# Redesigning a minibinder against an HdeA/HdeB family protein

The target is an HdeA/HdeB family protein from Gammaproteobacteria.

Target sequence: MKRLTISMLALLAAGPAFAQPPLNTCEDIPELATLVMSRRQVNYDVMLMINYMNSEYSDYPELMTWAQAMIDMAYTQPMPEDPEMRQKQLEDFVKLWQDRCEAKHS

Starting minibinder: MTEKEKLRKEIRKIRLEALKIVQPLKTEVEENAPKEKRDEIINAILDIYFGILKPLFELRKEVDKIDD

Structure prediction before any mutation:
């Protein structure tokens, strides 16, 4: 049995950790991550979300790169029905992106 | 602390206070609003929050022009 031919799925789990450029400061991340995940949690259309971010953040291209990465991650996550689980999902998402930004900021 | 840094700190404080209002409102709507209206109401709350963030980003850009 050659199950090893299917091991290509393991490569999808190793996505690039440093695709986004460094930001001068991470102070915008909590608000941006909150907005992105909150929109995801109400099934806001992903293309409308992208267009909205492009329209509102056109003067901030580095931050827009971070916003796109957040949108990609948020819209691949399952949506819990329980409000308490949604709050935890939101808090975890914000912490993750803050940690990612801080790892690149220094 | 420079005047630029102080003003940036005050702008950030306003952004964080607005965020503290949005999160409990979202939770209250999820728990108490009619199920068929929840997404619409939360989207309206988020639209208001974006409307706050945009001018604060513009204000911070003007603050960044201040000479230290």
């Amino acid at each position: 049995m050659k199950r090893l031919t299917i091991s290509m799925l393991a490569l999808l789990a190793a996505g690039p950790a440093f695709a986004q450029p460094p930001l001068n400061t991470c102070e915008d991340i909590p608000e941006l991550a909150t907005l992105v995940m909150s929109r995801r949690q109400v099934n806001y259309d992903v293309m409308l979300m992208i267009n909205y971010m492009n329209s509102e953040y056109s003067d901030y291209p580095e931050l827009m790169t971070w916003a796109q990465a957040m949108i990609d991650m948020a819209y691949t996550q399952p949506m819990p029905e329980d409000p308490e689980m949604r709050q935890k999902q939101l808090e975890d998402f914000v912490k993750l992106w803050q940690d990612r930004c801080e790892a690149k900021h220094s | 602390m420079t005047e630029k840094e102080k003003l940036r700190k005050e702008i950030r404080k306003i952004r964080l206070e607005a965020l503290k209002i949005v999160q409990p409102l979202k939770t209250e709507v999820e728990e108490n609003a009619p199920k068929e209206k929840r997404d619409e109401i939360i989207n309206a709350i988020l639209d208001i929050y974006f409307g706050i963030l945009k001018p604060l980003f513009e204000l911070r850009k003007e603050v960044d022009k201040i000479d230290d």

Every structure and binding outcome described here comes from computational prediction rather than measurement.

## 1. p.Arg12Tyr/p.Leu46Ala/p.Lys61Ile

On the binder's first helix, Arg12 rests against target Glu27. On its second, Leu46 lies across target Ser38 and Arg39, while Lys61 grazes target Asp59 and Tyr60.

The variant is predicted to bind worse, so the starting design stays. No reliable binding arrangement emerges. Shrinking leucine to alanine may leave a gap, but the other substitutions could also be responsible.

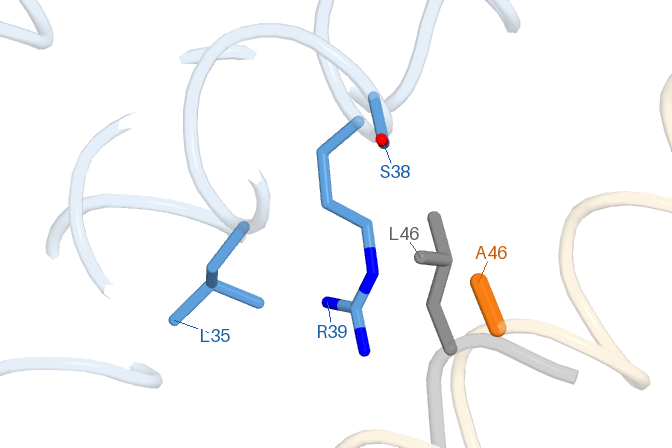
Binder p.Leu46Ala, with the old side chain in gray, the new one in orange, and target Leu35, Ser38 and Arg39 in blue. Here and below, any dashes link polar atoms that lie close in one sampled model; only those that persist from model to model count as bonds in the text.

## 2. p.Gln23Leu/p.Glu30Leu/p.Phe50Glu

In binder helix 1, Gln23 brushes target Thr34, and Glu30 skims target Gln41, Pro83 and Arg86. In helix 2, Phe50 sits against target Leu35 and Tyr52.

This variant is expected to be a much stronger binder and becomes the best design so far. Binder Glu50 keeps phenylalanine's contacts and adds a salt bridge to target Arg39, while both leucines touch the target only lightly. Glutamate plausibly suits this spot because its carbon stem can pack while its tip pairs with a positive charge, though its contribution is not isolated.

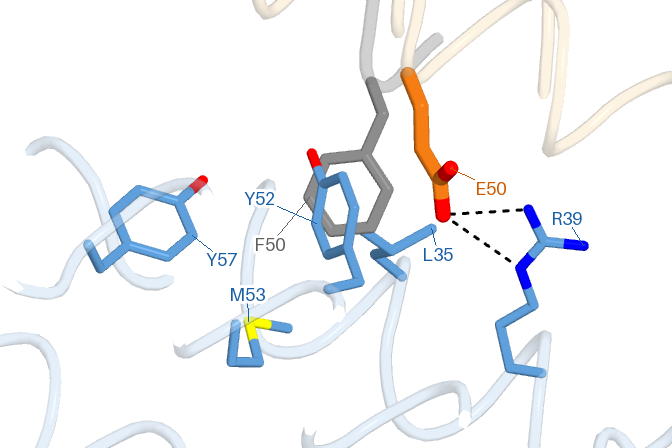
Binder p.Phe50Glu among target Leu35, Arg39, Tyr52, Met53 and Tyr57.

## 3. p.Arg15Asn/p.Ile42Phe/p.Arg60Asn

Binder Arg15, on helix 1, forms salt bridges with target Glu27, Asp28 and Glu31. From helix 2, Arg60 also pairs with the first two, and Ile42 meets target Val42.

The combination is predicted to be strongly deleterious and is dropped. It has no dependable pose. Losing both arginines probably leaves the acidic patch short of partners, and phenylalanine may crowd target Val42.

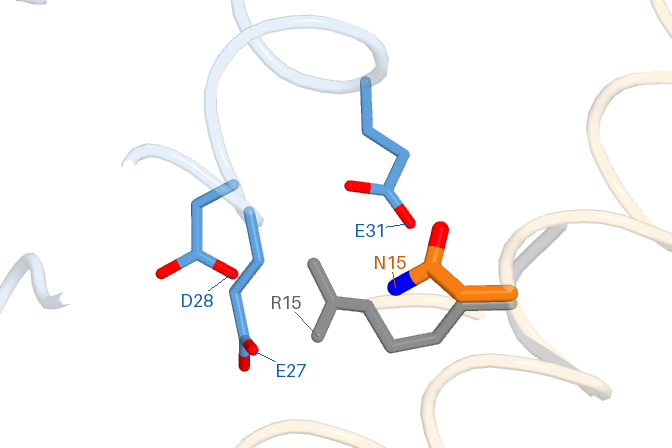
Binder p.Arg15Asn, laid onto the earlier design's pose, beside target Glu27, Asp28 and Glu31.

## 4. p.Lys26Arg/p.Ile42Val/p.Leu46Arg/p.Lys54His

Binder Lys26 touches target Ser38 and hydrogen-bonds to target Gln41. Binder Ile42 and Leu46 together cover target Leu35, Ser38, Arg39 and Val42, and binder Lys54 pairs with target Glu56.

Predicted binding is far worse, and the variant is discarded. Its placement is uncertain, but arginine at binder position 46 would bring positive charge close to target Arg39, one possible cause among several.

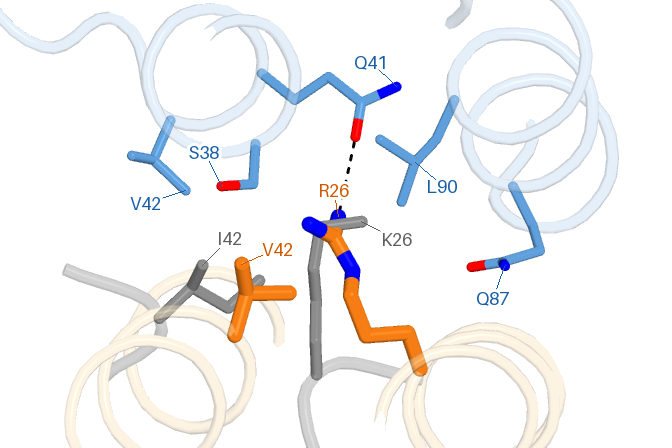
Binder p.Lys26Arg/p.Ile42Val with target Ser38, Gln41, Val42, Gln87 and Leu90.

## 5. p.Arg15Ala

Here only binder Arg15 changes. Besides its salt bridges to the acidic patch, it hydrogen-bonds to the backbone of target Glu27.

The result is expected to be a much weaker binder, so arginine stays. The complex can no longer be placed with confidence. This single substitution shows that the prediction depends on Arg15, probably because its long, positive side chain reaches several acids at once.

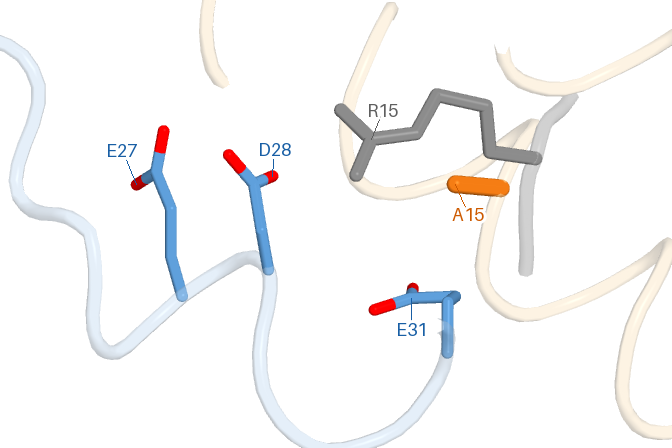
Binder p.Arg15Ala facing target Glu27, Asp28 and Glu31.

## 6. p.Leu19Thr/p.Lys35His/p.Asp64Leu

Binder Leu19, in helix 1, leans on target Thr34. In helix 2, Lys35 has no consistent partner, and Asp64 just reaches target Pro21.

These substitutions are predicted to be deleterious and are not kept. The pose shifts: binder Thr19 only grazes target Glu31, and binder His35 and Leu64 make no steady contact. Binder Arg12 gains bonds to target Glu27 and Glu31, but these may not make up for the leucine's lost packing.

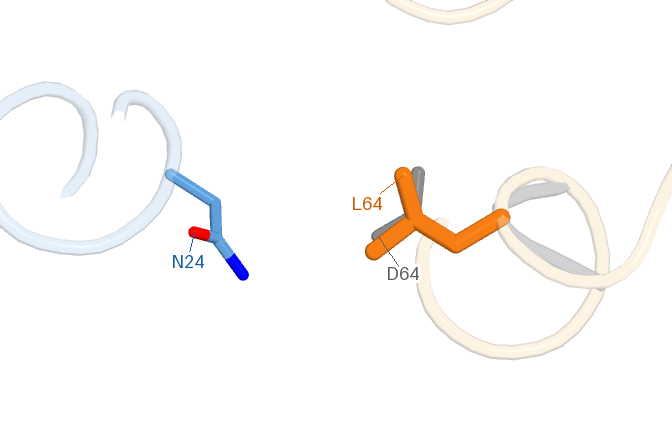
Binder p.Asp64Leu near target Asn24, with the old binder laid onto the new pose.

## 7. p.Asp39Leu/p.Ile42Gln/p.Leu46Gln

Early in binder helix 2, Asp39 and Ile42 both contact target Val42. One turn along, binder Leu46 covers target Leu35, Ser38 and Arg39.

The variant is predicted to bind far worse and is set aside. It finds no convincing pose, possibly because polar glutamines are costly to bury where hydrophobic side chains sat.

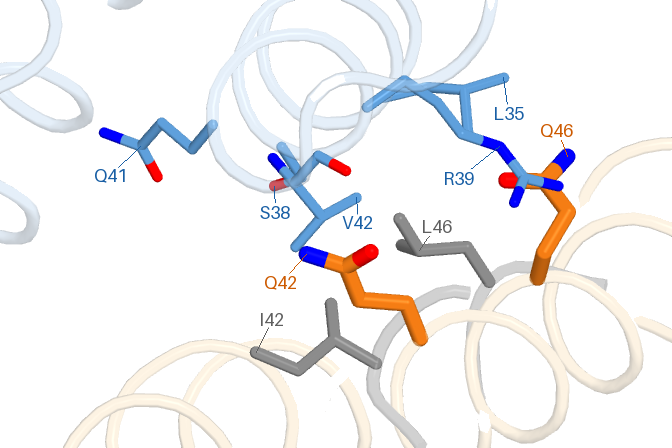
Binder p.Ile42Gln/p.Leu46Gln, laid onto the earlier design's pose, with target Leu35, Ser38, Arg39 and Val42.

## 8. p.Leu19Glu/p.Leu53Ile/p.Phe57Leu/p.Arg60Asn

Binder Leu19 and Leu53 touch target Thr34 and Glu31, respectively. Binder Phe57 nestles against target Tyr57 and Tyr60, and binder Arg60 pairs with target Glu27 and Asp28.

A much weaker binder is expected, leaving variant 2 as the best design so far. The binder docks differently, with its Glu19 pairing with target Arg39, its Ile53 and Leu57 meeting target Tyr52, and its Asn60 hydrogen-bonding to target Ser55. These contacts appear to be a poor exchange for the earlier aromatic packing and salt bridges.

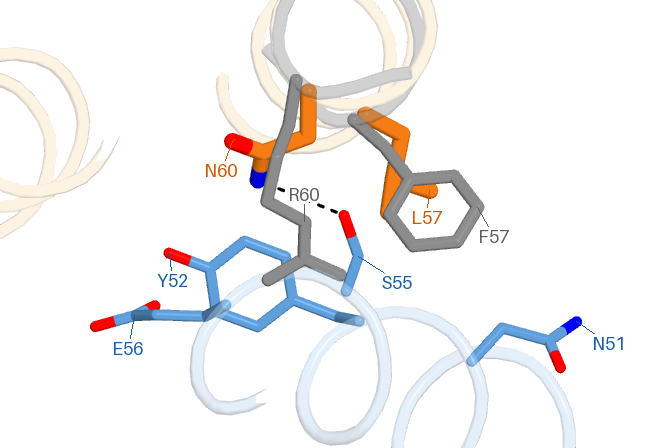
Binder p.Phe57Leu/p.Arg60Asn near target Asn51, Tyr52, Ser55 and Glu56, with the old binder laid onto the new pose.

## 9. p.Asp47Phe

Binder Asp47, midway along helix 2, forms a salt bridge with target Arg39.

This substitution is predicted to be highly deleterious and is rejected. No trustworthy pose remains. Phenylalanine removes the negative charge and adds bulk, either of which could disturb the fit around target Arg39.

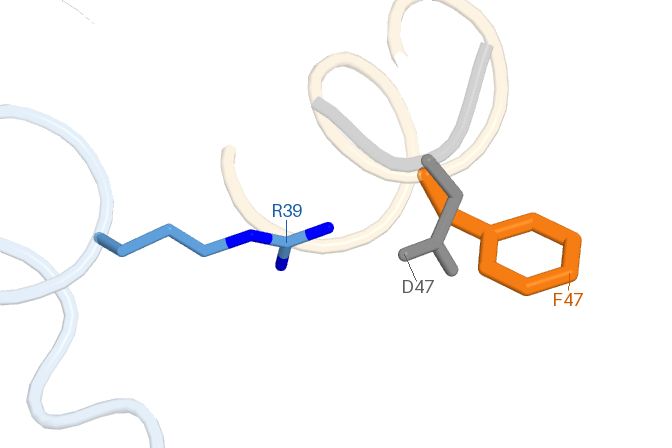
Binder p.Asp47Phe beside target Arg39.

## 10. p.Asp47Glu

The same binder aspartate, partner to target Arg39, now grows by one methylene group while keeping its charge.

The variant is predicted to bind worse, so Asp47 remains. Binder Glu47 merely brushes target Arg39, and binder Arg15 and Asn43 lose hydrogen bonds involving backbone atoms. Since the penalty is smaller than with phenylalanine, charge may help, but side-chain length seems to matter too.

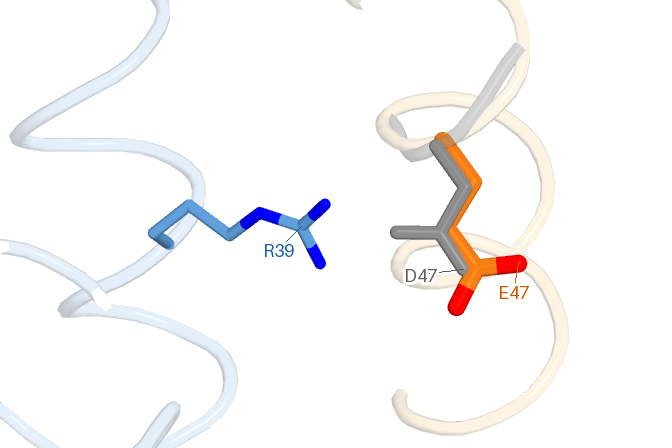
Binder p.Asp47Glu beside target Arg39.

## 11. p.Asn43Phe

Binder Asn43, a turn before Asp47, hydrogen-bonds to target Arg39 through both backbone and side chain.

The substitution is expected to give a far weaker binder and is not adopted. The prediction settles on no clear pose. Lost hydrogen bonding could contribute, as could a ring too large for the space.

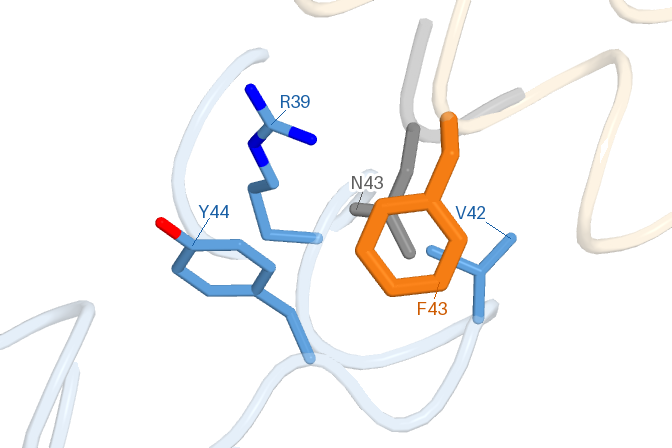
Binder p.Asn43Phe with target Arg39, Val42 and Tyr44.

## 12. p.Arg15Tyr/p.Leu23Ala/p.Asn43Arg/p.Leu46Met

Binder Arg15 engages the acidic patch, and binder Leu23 lightly touches target Thr34 and Leu90. Binder Asn43 and Leu46 both contact target Arg39.

This set is predicted to bind much worse and is abandoned. There is no reliable complex to inspect. Judging from variant 5, losing Arg15 may be enough, and the binder's new Arg43 could also repel target Arg39.

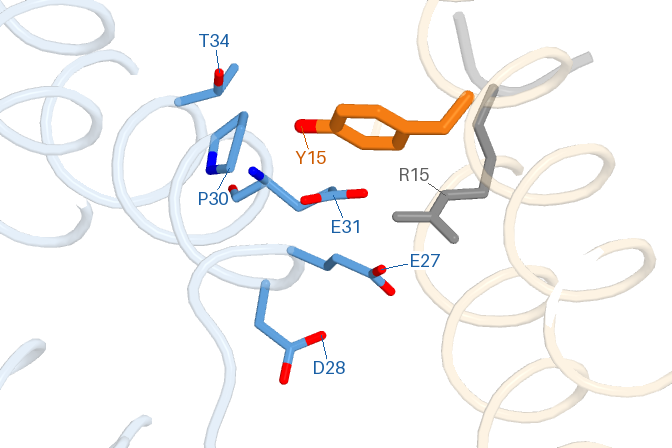
Binder p.Arg15Tyr with target Glu27, Asp28, Pro30, Glu31 and Thr34.

## 13. p.Thr27Ala/p.Asn43Ser

Binder Thr27, in helix 1, hydrogen-bonds to target Gln87, as binder Asn43 does to target Arg39.

The pair is predicted to be beneficial and is carried forward. Binder Ser43 keeps only the backbone hydrogen bond, and binder Ala27 just skims target Gln87. Binder Leu30 now rests on target Arg86, while binder Tyr49 loses its packing against target Glu31. Smaller side chains may let the surfaces settle together, which suggests that bulk was phenylalanine's main problem at position 43.

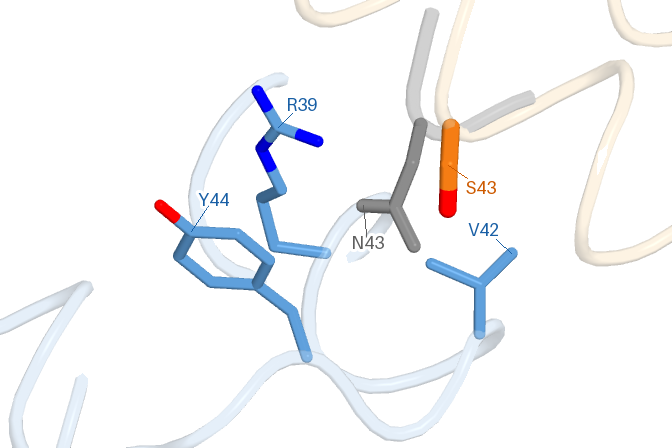
Binder p.Asn43Ser with target Arg39, Val42 and Tyr44.

## 14. p.Pro55Gly

Binder Pro55 sits within helix 2 and has no steady contact with the target.

The variant is predicted to bind better and becomes the best design so far. Gly55 has no steady partner either, so local contacts do not explain the gain. Elsewhere, binder Arg15, Leu23 and Tyr49 gain packing against target Glu27, Met8 and Leu35, respectively. Proline interrupts helical hydrogen bonding, and removing it may let the binder adjust its shape.

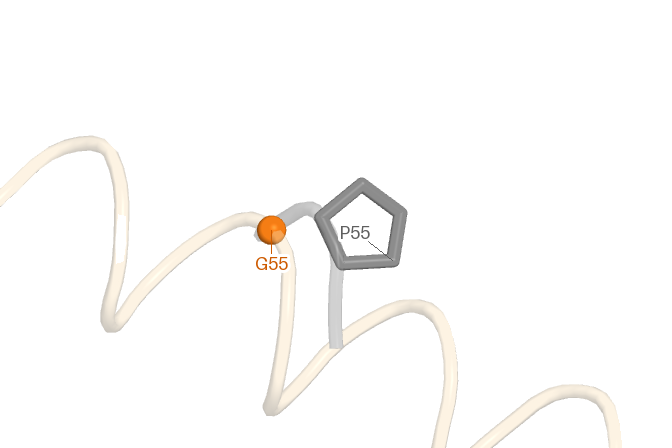
Binder p.Pro55Gly, with no target residue close enough to be drawn.

## 15. p.Ala27Asn/p.Asp39Glu/p.Ser43Asp/p.Leu46Gln

Binder Ala27 and Ser43 make only glancing contacts. Binder Asp39 touches target Val42 and pairs with target Arg86, while binder Leu46 lies on target Ser38 and Arg39.

The expected result is a much weaker binder, so variant 14 stands. No pose is well supported. As in variant 7, a polar replacement for Leu46 is a reasonable suspect, though again it arrives with other changes.

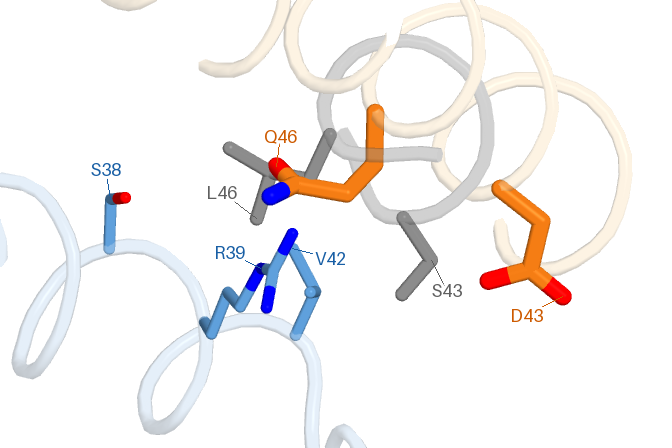
Binder p.Ser43Asp/p.Leu46Gln against target Ser38, Arg39 and Val42.

## 16. p.Arg8Gln/p.Leu16Lys/p.Lys26Ile/p.Val29Ala

All four positions lie in binder helix 1. Arg8 and Val29 have no steady partners, Leu16 touches target Leu12, and Lys26 contacts target Ser38 and hydrogen-bonds to target Gln41.

Together the substitutions are predicted to be beneficial, and they are kept. Of the new residues, only Ile26 reaches the target, grazing its Thr34, Ser38 and Leu90. Binder Leu30 gains packing on target Gln87, but binder Arg15 loses its salt bridge and packing with target Glu27, and binder Leu23 leaves target Met8. These contacts do not clearly explain the improvement.

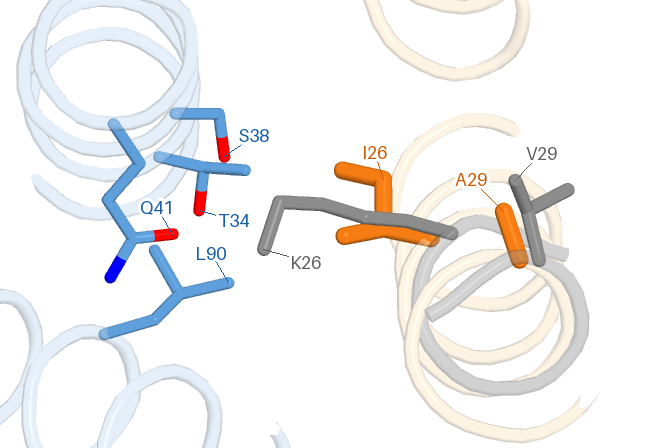
Binder p.Lys26Ile/p.Val29Ala with target Thr34, Ser38, Gln41 and Leu90.

## The final design and what the predictions favor

Variant 16 is the best overall. It combines the substitutions of variants 2, 13, 14 and 16 and is predicted to bind far better than the start, with a confidently modelled interface.

Final sequence: MTEKEKLQKEIRKIRKEALKIVLPLIAEALENAPKEKRDEIISAILDIYEGILKGLFELRKEVDKIDD

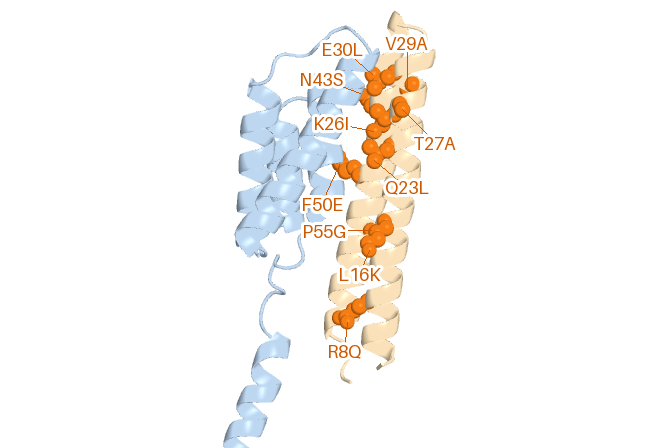
The final complex, with the target in pale blue, the binder in pale orange, and side chains that differ from the start as orange spheres.

The predictions favor a binder that complements two oppositely charged sites. Target Glu27, Asp28 and Glu31 call for long, positive side chains, supplied by binder Arg12, Arg15 and Arg60, with the clearest evidence for Arg15. Target Arg39 calls for acids: a short aspartate at binder position 47 and, probably, glutamate at 50. Nearby, binder Asp39 pairs with target Arg86.

Hydrophobic packing supports these charges. Binder Ile42 and Leu46 cover target Val42, Ser38 and Arg39, and binder Phe57 meets target Tyr57 and Tyr60. Binder Leu19 and Leu23 lie against target Thr34, and binder Leu30 against target Arg86 and Gln87. Every variant replacing Leu19, Ile42, Leu46 or Phe57 is predicted to bind worse, although none changes one of them alone.

The predictions also favor a small residue such as serine at binder position 43 and the removal of proline at 55. They argue against stripping positive charge from position 15, lengthening or removing the acid at 47, adding bulk at 43, and putting polar side chains at 19, 42 or 46.